# Editing a minibinder against an HPt domain

The target is an HPt domain-containing protein from Gammaproteobacteria.

Target sequence: MSQTAMDAGAFAEMKELMGSSFIEIITMCLQNLPEQLIQVEAAIKSQDADALFNVAHKMKSSCGSIGAFGLAKKIEVIELIGRDGTTNVSEQAYEELLSSATQVISILTAELATDGT

Starting binder sequence: MTDKELLEEIFELLKKAKIKISEFDKKSLEKSIAEDPEFKQELRDAYKEGGINGIRGIIMLIIIFLFFGPQ

The two are predicted to dock like this:
């Protein structure tokens, strides 16, 4: 099993706190997260370090709000590369980001399937 | 209530909710409250609402800010 992308305790506490509003939060995450991954890839391909930093920073902030702390750590690697003015993201760093993001997407998708009834 | 009092209440609520935000995001939020009167008013209205609905309103506004707020 890969390193845990989501802090299960923090996620459960947000679900308990927000009640019915929790669905709105995870829907927003599911809408944004895949698009942000596309933007990371595009920034790397176009060698646009500012775009890379900006999208990675937003991803990190969003993940921190819902307890996706493992994913946030993978995003921070990308963010610091962009902050340094490059797009020199190793294949492994990019693959770890995708793996961690896939875990979060799977968790959020499962949550919607359970509460969508 | 003053901007300072509003910010103190928001930060205390985020701490209790275990929402992790960077120092960069804290400063961005402070700036937005100072410079965006509609955002500030929405936060004040949620605080005035009180109870669980007020808390959820504040948290939702902050999460939307973290998703879509200024760089």
């Amino acid at each position: 099993m890969s390193q845990t992308a989501m802090d299960a305790g923090a996620f459960a506490e947000m679900k308990e706190l927000m009640g019915s509003s929790f669905i709105e939060i995870i829907t927003m995450c599911l809408q944004n997260l895949p698009e942000q991954l596309i933007q990371v890839e595009a920034a790397i391909k176009s060698q646009d370090a500012d775009a890379l930093f900006n999208v990675a920073h937003k991803m990190k902030s969003s993940c921190g709000s819902i307890g996706a702390f493992g994913l946030a750590k993978k995003i921070e690697v990308i963010e610091l590369i962009g902050r340094d003015g490059t797009t020199n993201v190793s294949e492994q760093a990019y693959e770890e980001l995708l793996s961690s993001a896939t875990q979060v997407i799977s968790i959020l998708t499962a949550e919607l399937a359970t509460d969508g009834t | 209530m003053t901007d300072k009092e509003l910010l103190e209440e928001i930060f205390e609520l985020l701490k209790k909710a275990k929402i992790k935000i960077s120092e960069f995001d804290k400063k961005s939020l402070e700036k937005s409250i100072a410079e965006d009167p509609e955002f500030k008013q929405e936060l004040r209205d949620a605080y005035k609402e009180g109870g669980i609905n007020g808390i959820r309103g504040i948290i939702m506004l902050i999460i939307i800010f973290l998703f879509f707020g200024p760089q």

Every structure and outcome here is a computed view of the interface, not a laboratory measurement.

## Helix 4 of the binder

Problem: Binder L66, in helix 4, rests against target S61. Does L66N confer improved recognition of the target?

Solution: No, predicted recognition worsens. N66 still meets S61 and adds a hydrogen bond to target S65, but binder I19 loses its contact with that serine. The new bond probably does not repay the cost of burying a polar group.

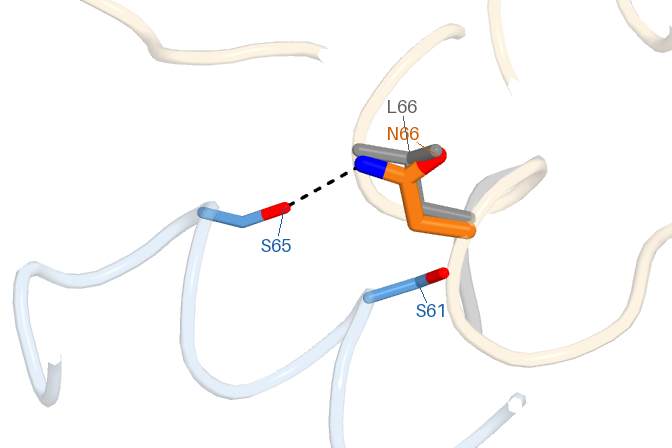
L66N beside target S61 and S65, with the old side chain gray, the new one orange and target residues blue. These views use one predicted model apiece and draw its polar contacts as dashes; the text follows the consensus of the predictions, so the two can differ.

Problem: Binder R56, in helix 4, hydrogen-bonds to the backbone of target L17 and lies against target M18. Is R56N expected to be affinity-enhancing or affinity-reducing?

Solution: It is expected to be strongly reducing. The variant cannot be placed reliably on the target. Asparagine may be too short to reach the backbone as arginine does.

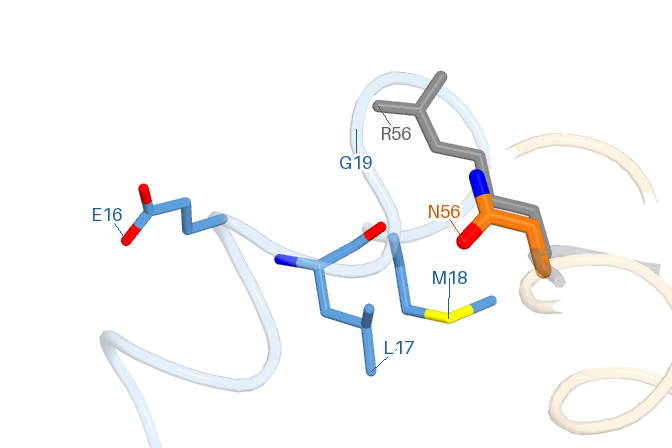
R56N with target E16, L17, M18 and G19.

Problem: Binder I55, in helix 4, only grazes target L17. What's the likely effect of I55K?

Solution: Likely no real change, and the parent stays. K55 makes no consistent target contact, which suggests that this position contributes little to the interface.

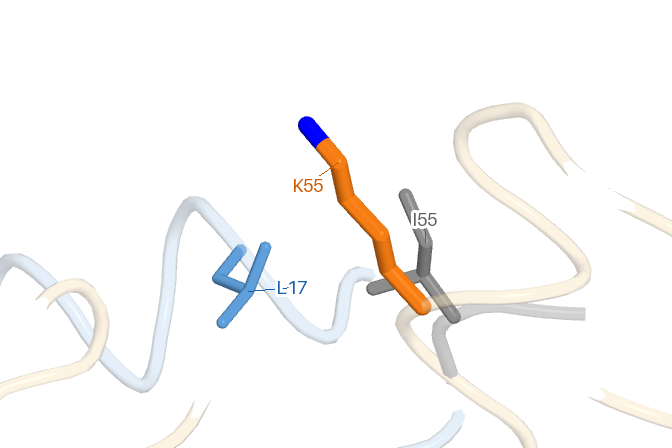
I55K with target L17.

Problem: Binder F67, in helix 4, sits against target M28, C29 and S62. Does F67E affect how the binder binds the target?

Solution: It seems to: predicted binding weakens greatly. No dependable bound arrangement emerges. Glutamate presumably fails to replace the ring's packing and brings a charge to a largely nonpolar patch.

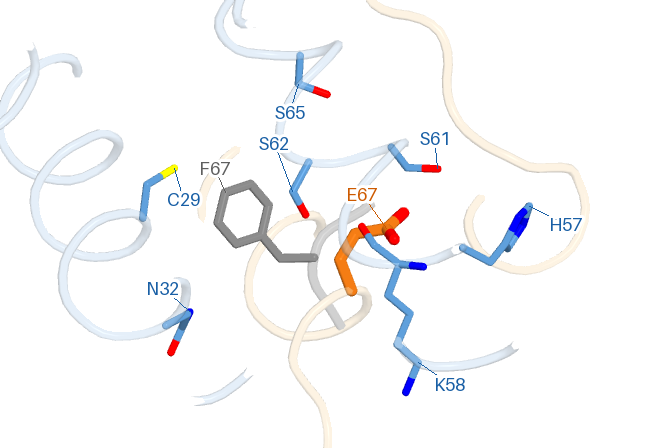
F67E with target residues including C29, N32, S62 and S65.

Problem: Binder I59, in helix 4, contacts target L17 and M18. Is the I59F variant predicted to bind the target more strongly?

Solution: No, it is predicted to bind more weakly. F59 touches the same residues, so the contacts do not explain the loss. The ring may be too bulky here.

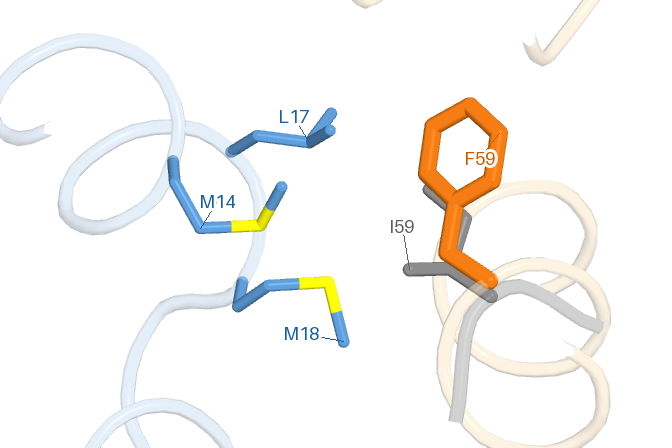
I59F with target M14, L17 and M18.

## The loop after helix 1 and the middle of helix 4

Problem: Binder K20, in the loop after helix 1, leans on target F69. Would K20R disrupt binding to the target?

Solution: No, it enhances predicted binding, and this variant becomes the parent. R20 keeps the F69 contact, and its backbone hydrogen-bonds to that of target G64. Such a bond is not specific to arginine, so the advantage may lie in how the flat guanidinium group suits an aromatic neighbor.

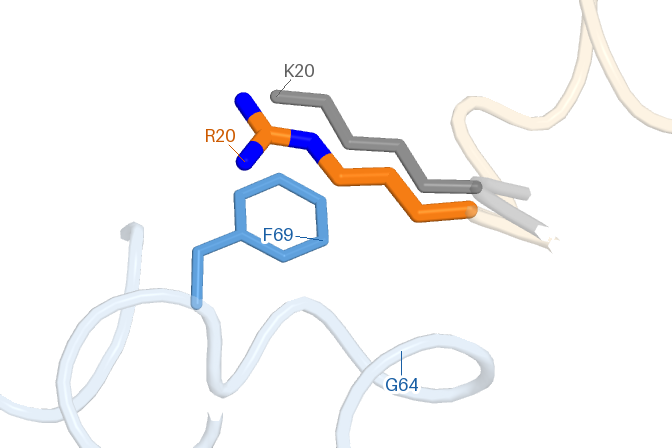
K20R with target G64 and F69.

Problem: Binder I63, in helix 4, nestles against target M14 and I25. Does I63T confer improved recognition of the target?

Solution: No, predicted recognition worsens sharply. T63 keeps I25 but loses M14, and binder K18 parts from target A10. A smaller, more polar side chain probably covers this hydrophobic surface poorly.

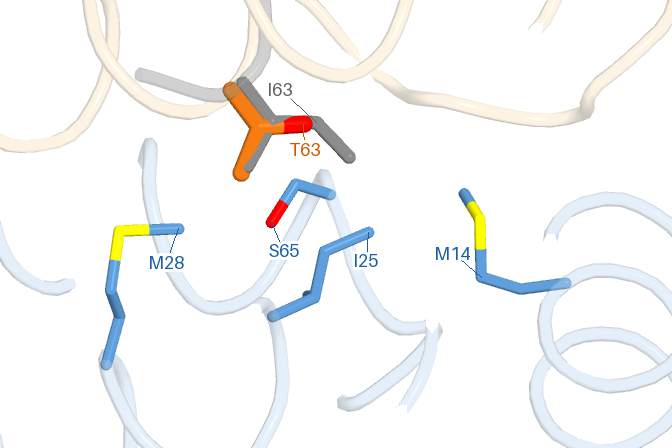
I63T with target M14, I25, M28 and S65.

Problem: Binder M60, in helix 4, touches target M18 and I25. Is M60E expected to be affinity-enhancing or affinity-reducing?

Solution: It is expected to be reducing. E60 retains M18 and hydrogen-bonds to target S21, but gives up I25 and sits near target E24. Repulsion between the glutamates and the lost packing plausibly outweigh the new bond.

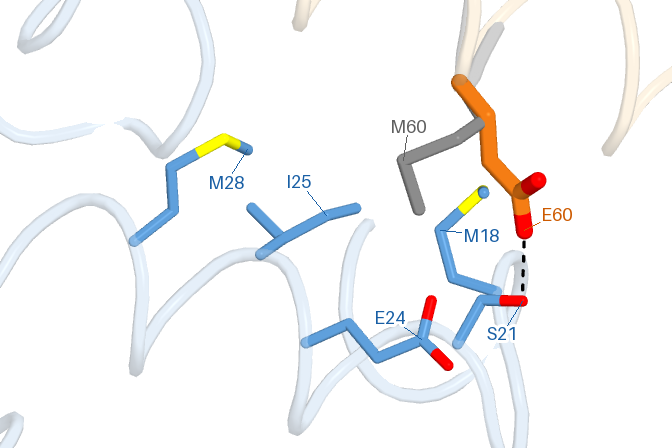
M60E with target M18, S21, E24, I25 and M28.

## The tip of helix 1 and its loop

Problem: Binder A17, in helix 1, makes only glancing contact with target M14 and L17. What's the likely effect of A17V?

Solution: Likely a loss in predicted binding. V17 packs against target L17, but binder K18, I63 and F68 lose contact with target A10, M14 and M28, respectively. The branched side chain may nudge the binder out of position.

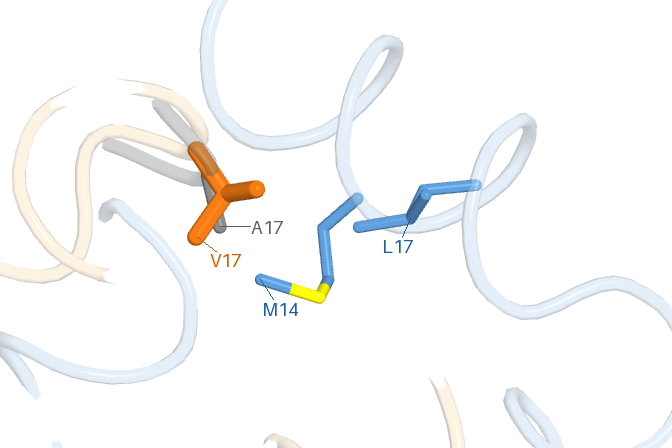
A17V with target M14 and L17.

Problem: The parent retains A17, just brushing target M14 and L17. Does A17Y affect how the binder binds the target?

Solution: It seems to: modelled binding weakens. Y17 reaches target L17, while binder R56 loses the hydrogen bond it makes in the parent to the backbone of target M18. As with valine, extra bulk appears to buy a local contact at the expense of others.

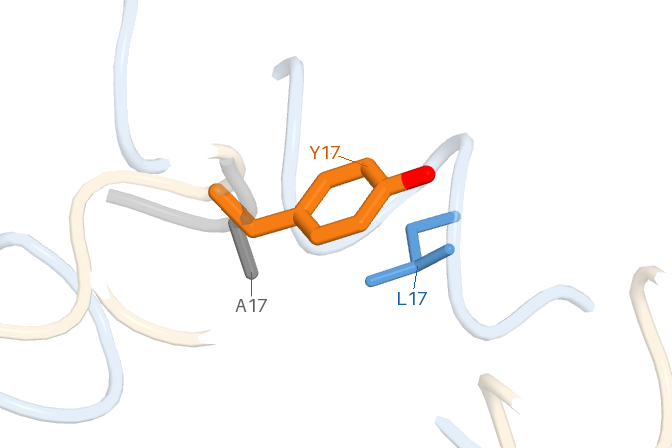
A17Y with target L17.

Problem: Binder R20, in the loop, contacts target F69 and shares a backbone hydrogen bond with target G64. Is the R20M variant predicted to bind the target more strongly?

Solution: No, weaker binding is predicted. M20 preserves both interactions and also packs against G64, though binder K18 loses target A10. The backbone bond alone therefore seems insufficient, and arginine's head group may offer something that both lysine and methionine lack.

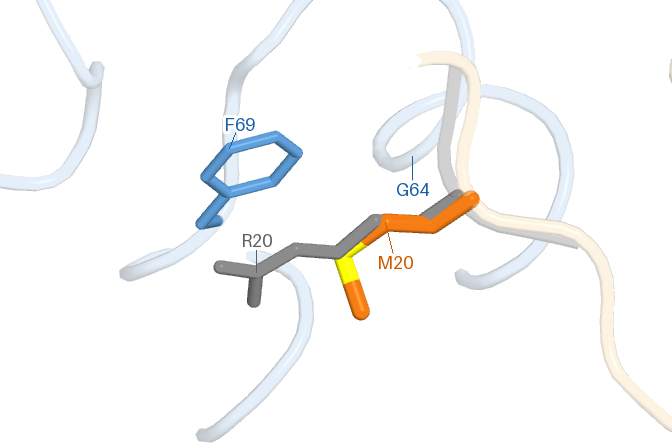
R20M with target G64 and F69.

Problem: Binder S22, in the same loop, scarcely reaches target H57. Would S22A disrupt binding to the target?

Solution: Yes, predicted binding is severely disrupted. A22 has the same marginal contact, so the target contacts offer no explanation. The serine hydroxyl might help hold the binder's own loop in shape.

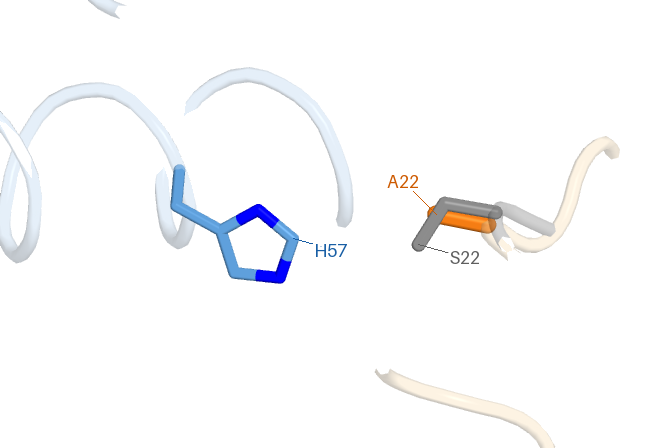
S22A with target H57.

## Along the face of helix 4

Problem: Binder I63 lies against target M14 and I25. Does I63N confer improved recognition of the target?

Solution: No, predicted recognition is far worse. N63 holds on to I25 and hydrogen-bonds to target S65, but loses M14. Together with the threonine variant, this suggests that hydrophobic coverage matters more here than an added polar contact.

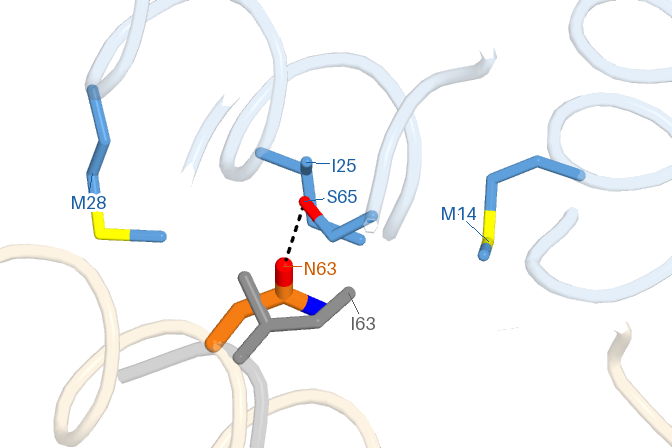
I63N with target M14, I25, M28 and S65.

Problem: In the parent, binder L66 touches target S61, and its backbone hydrogen-bonds to target K58. Is L66P expected to be affinity-enhancing or affinity-reducing?

Solution: It is expected to reduce affinity greatly. The variant's position on the target becomes uncertain. Proline cannot donate the backbone hydrogen bond that a helix relies on, so it probably distorts this end of helix 4.

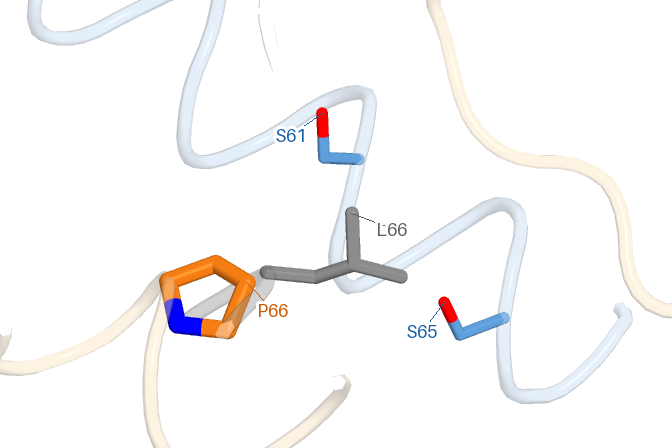
L66P with target S61 and S65.

Problem: Binder R56 hydrogen-bonds to the backbones of target L17 and M18 and rests on M18. What's the likely effect of R56H?

Solution: A large loss in binding is predicted. H56 keeps the L17 bond and the M18 packing but not the M18 bond, and binder F68 loses target M28. Like asparagine, histidine seems unable to match arginine's reach and supply of hydrogen-bond donors.

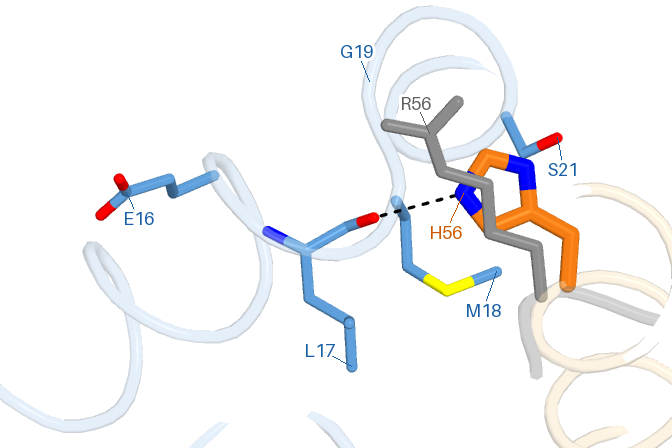
R56H with target E16, L17, M18, G19 and S21.

Problem: Binder F67 presses on target M28, C29 and S62. Does F67W affect how the binder binds the target?

Solution: It seems to: predicted binding improves, and this variant becomes the parent. W67 keeps those contacts, extends to target N32, L33 and Q36, and hydrogen-bonds to target S65. Elsewhere, binder Q71 gains a hydrogen bond to target K58, while binder M60 and I64 lose target M18 and M28, respectively. The larger indole probably fills the site better, adding a polar contact without giving up aromatic packing.

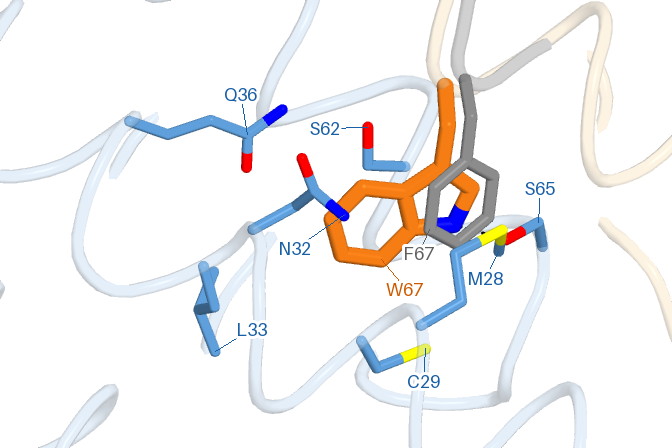
F67W with target M28, C29, N32, L33, Q36, S62 and S65.

Problem: Binder I59 meets target L17 and M18. Is the I59V variant predicted to bind the target more strongly?

Solution: No, predicted binding is comparable, so the parent keeps I59. V59 touches only M18, and binder M60 regains its contact with that methionine, perhaps offsetting the loss of target L17.

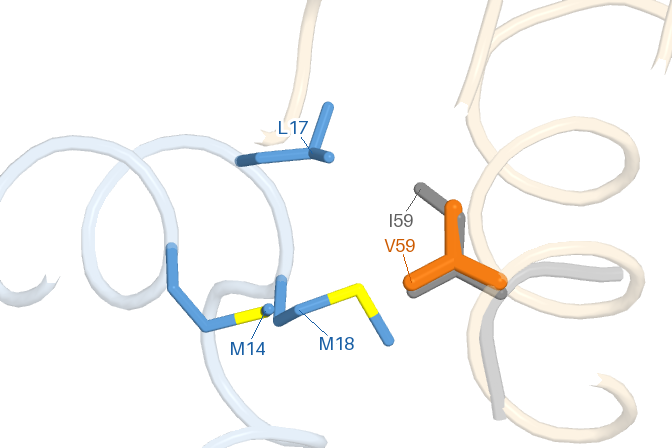
I59V with target M14, L17 and M18.

## The whole interface

The best design carries K20R and F67W. It is predicted to bind far better than the starting design, and its interface is modelled with confidence.

Final binder sequence: MTDKELLEEIFELLKKAKIRISEFDKKSLEKSIAEDPEFKQELRDAYKEGGINGIRGIIMLIIIFLWFGPQ

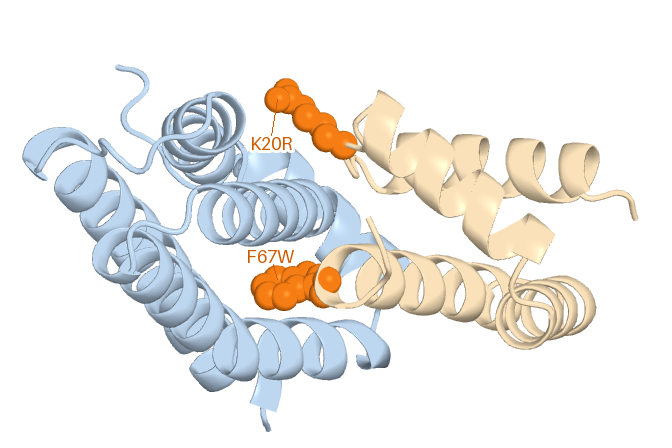
The final complex, with the target pale blue, the binder pale orange and the side chains changed by K20R and F67W as orange spheres.

The predictions favor a binder that lays a hydrophobic face of helix 4 across target M14, L17, M18, I25 and M28. Binder position 67 does best with a large aromatic side chain, tryptophan ahead of phenylalanine. Isoleucine suits position 63, methionine 60 and leucine 66, while position 59 accepts isoleucine or valine more readily than phenylalanine.

Around that face, the predictions favor arginine at binder position 56, reaching the backbone of target L17 and M18, and at position 20, beside target F69. They also favor a small alanine at 17 and serine at 22, although neither makes much target contact. Position 55 tolerates lysine. Binder F24 and D25 contact target H57, but no variant tests their preferences.

The changes to avoid in the binder are small polar replacements at 63 or 66, negative charge at 60 or 67, proline at 66, shorter side chains at 56, added bulk at 17 or 59, and loss of the hydroxyl at 22. In these predictions, a new hydrogen bond does not make up for giving up a well-placed hydrophobic side chain.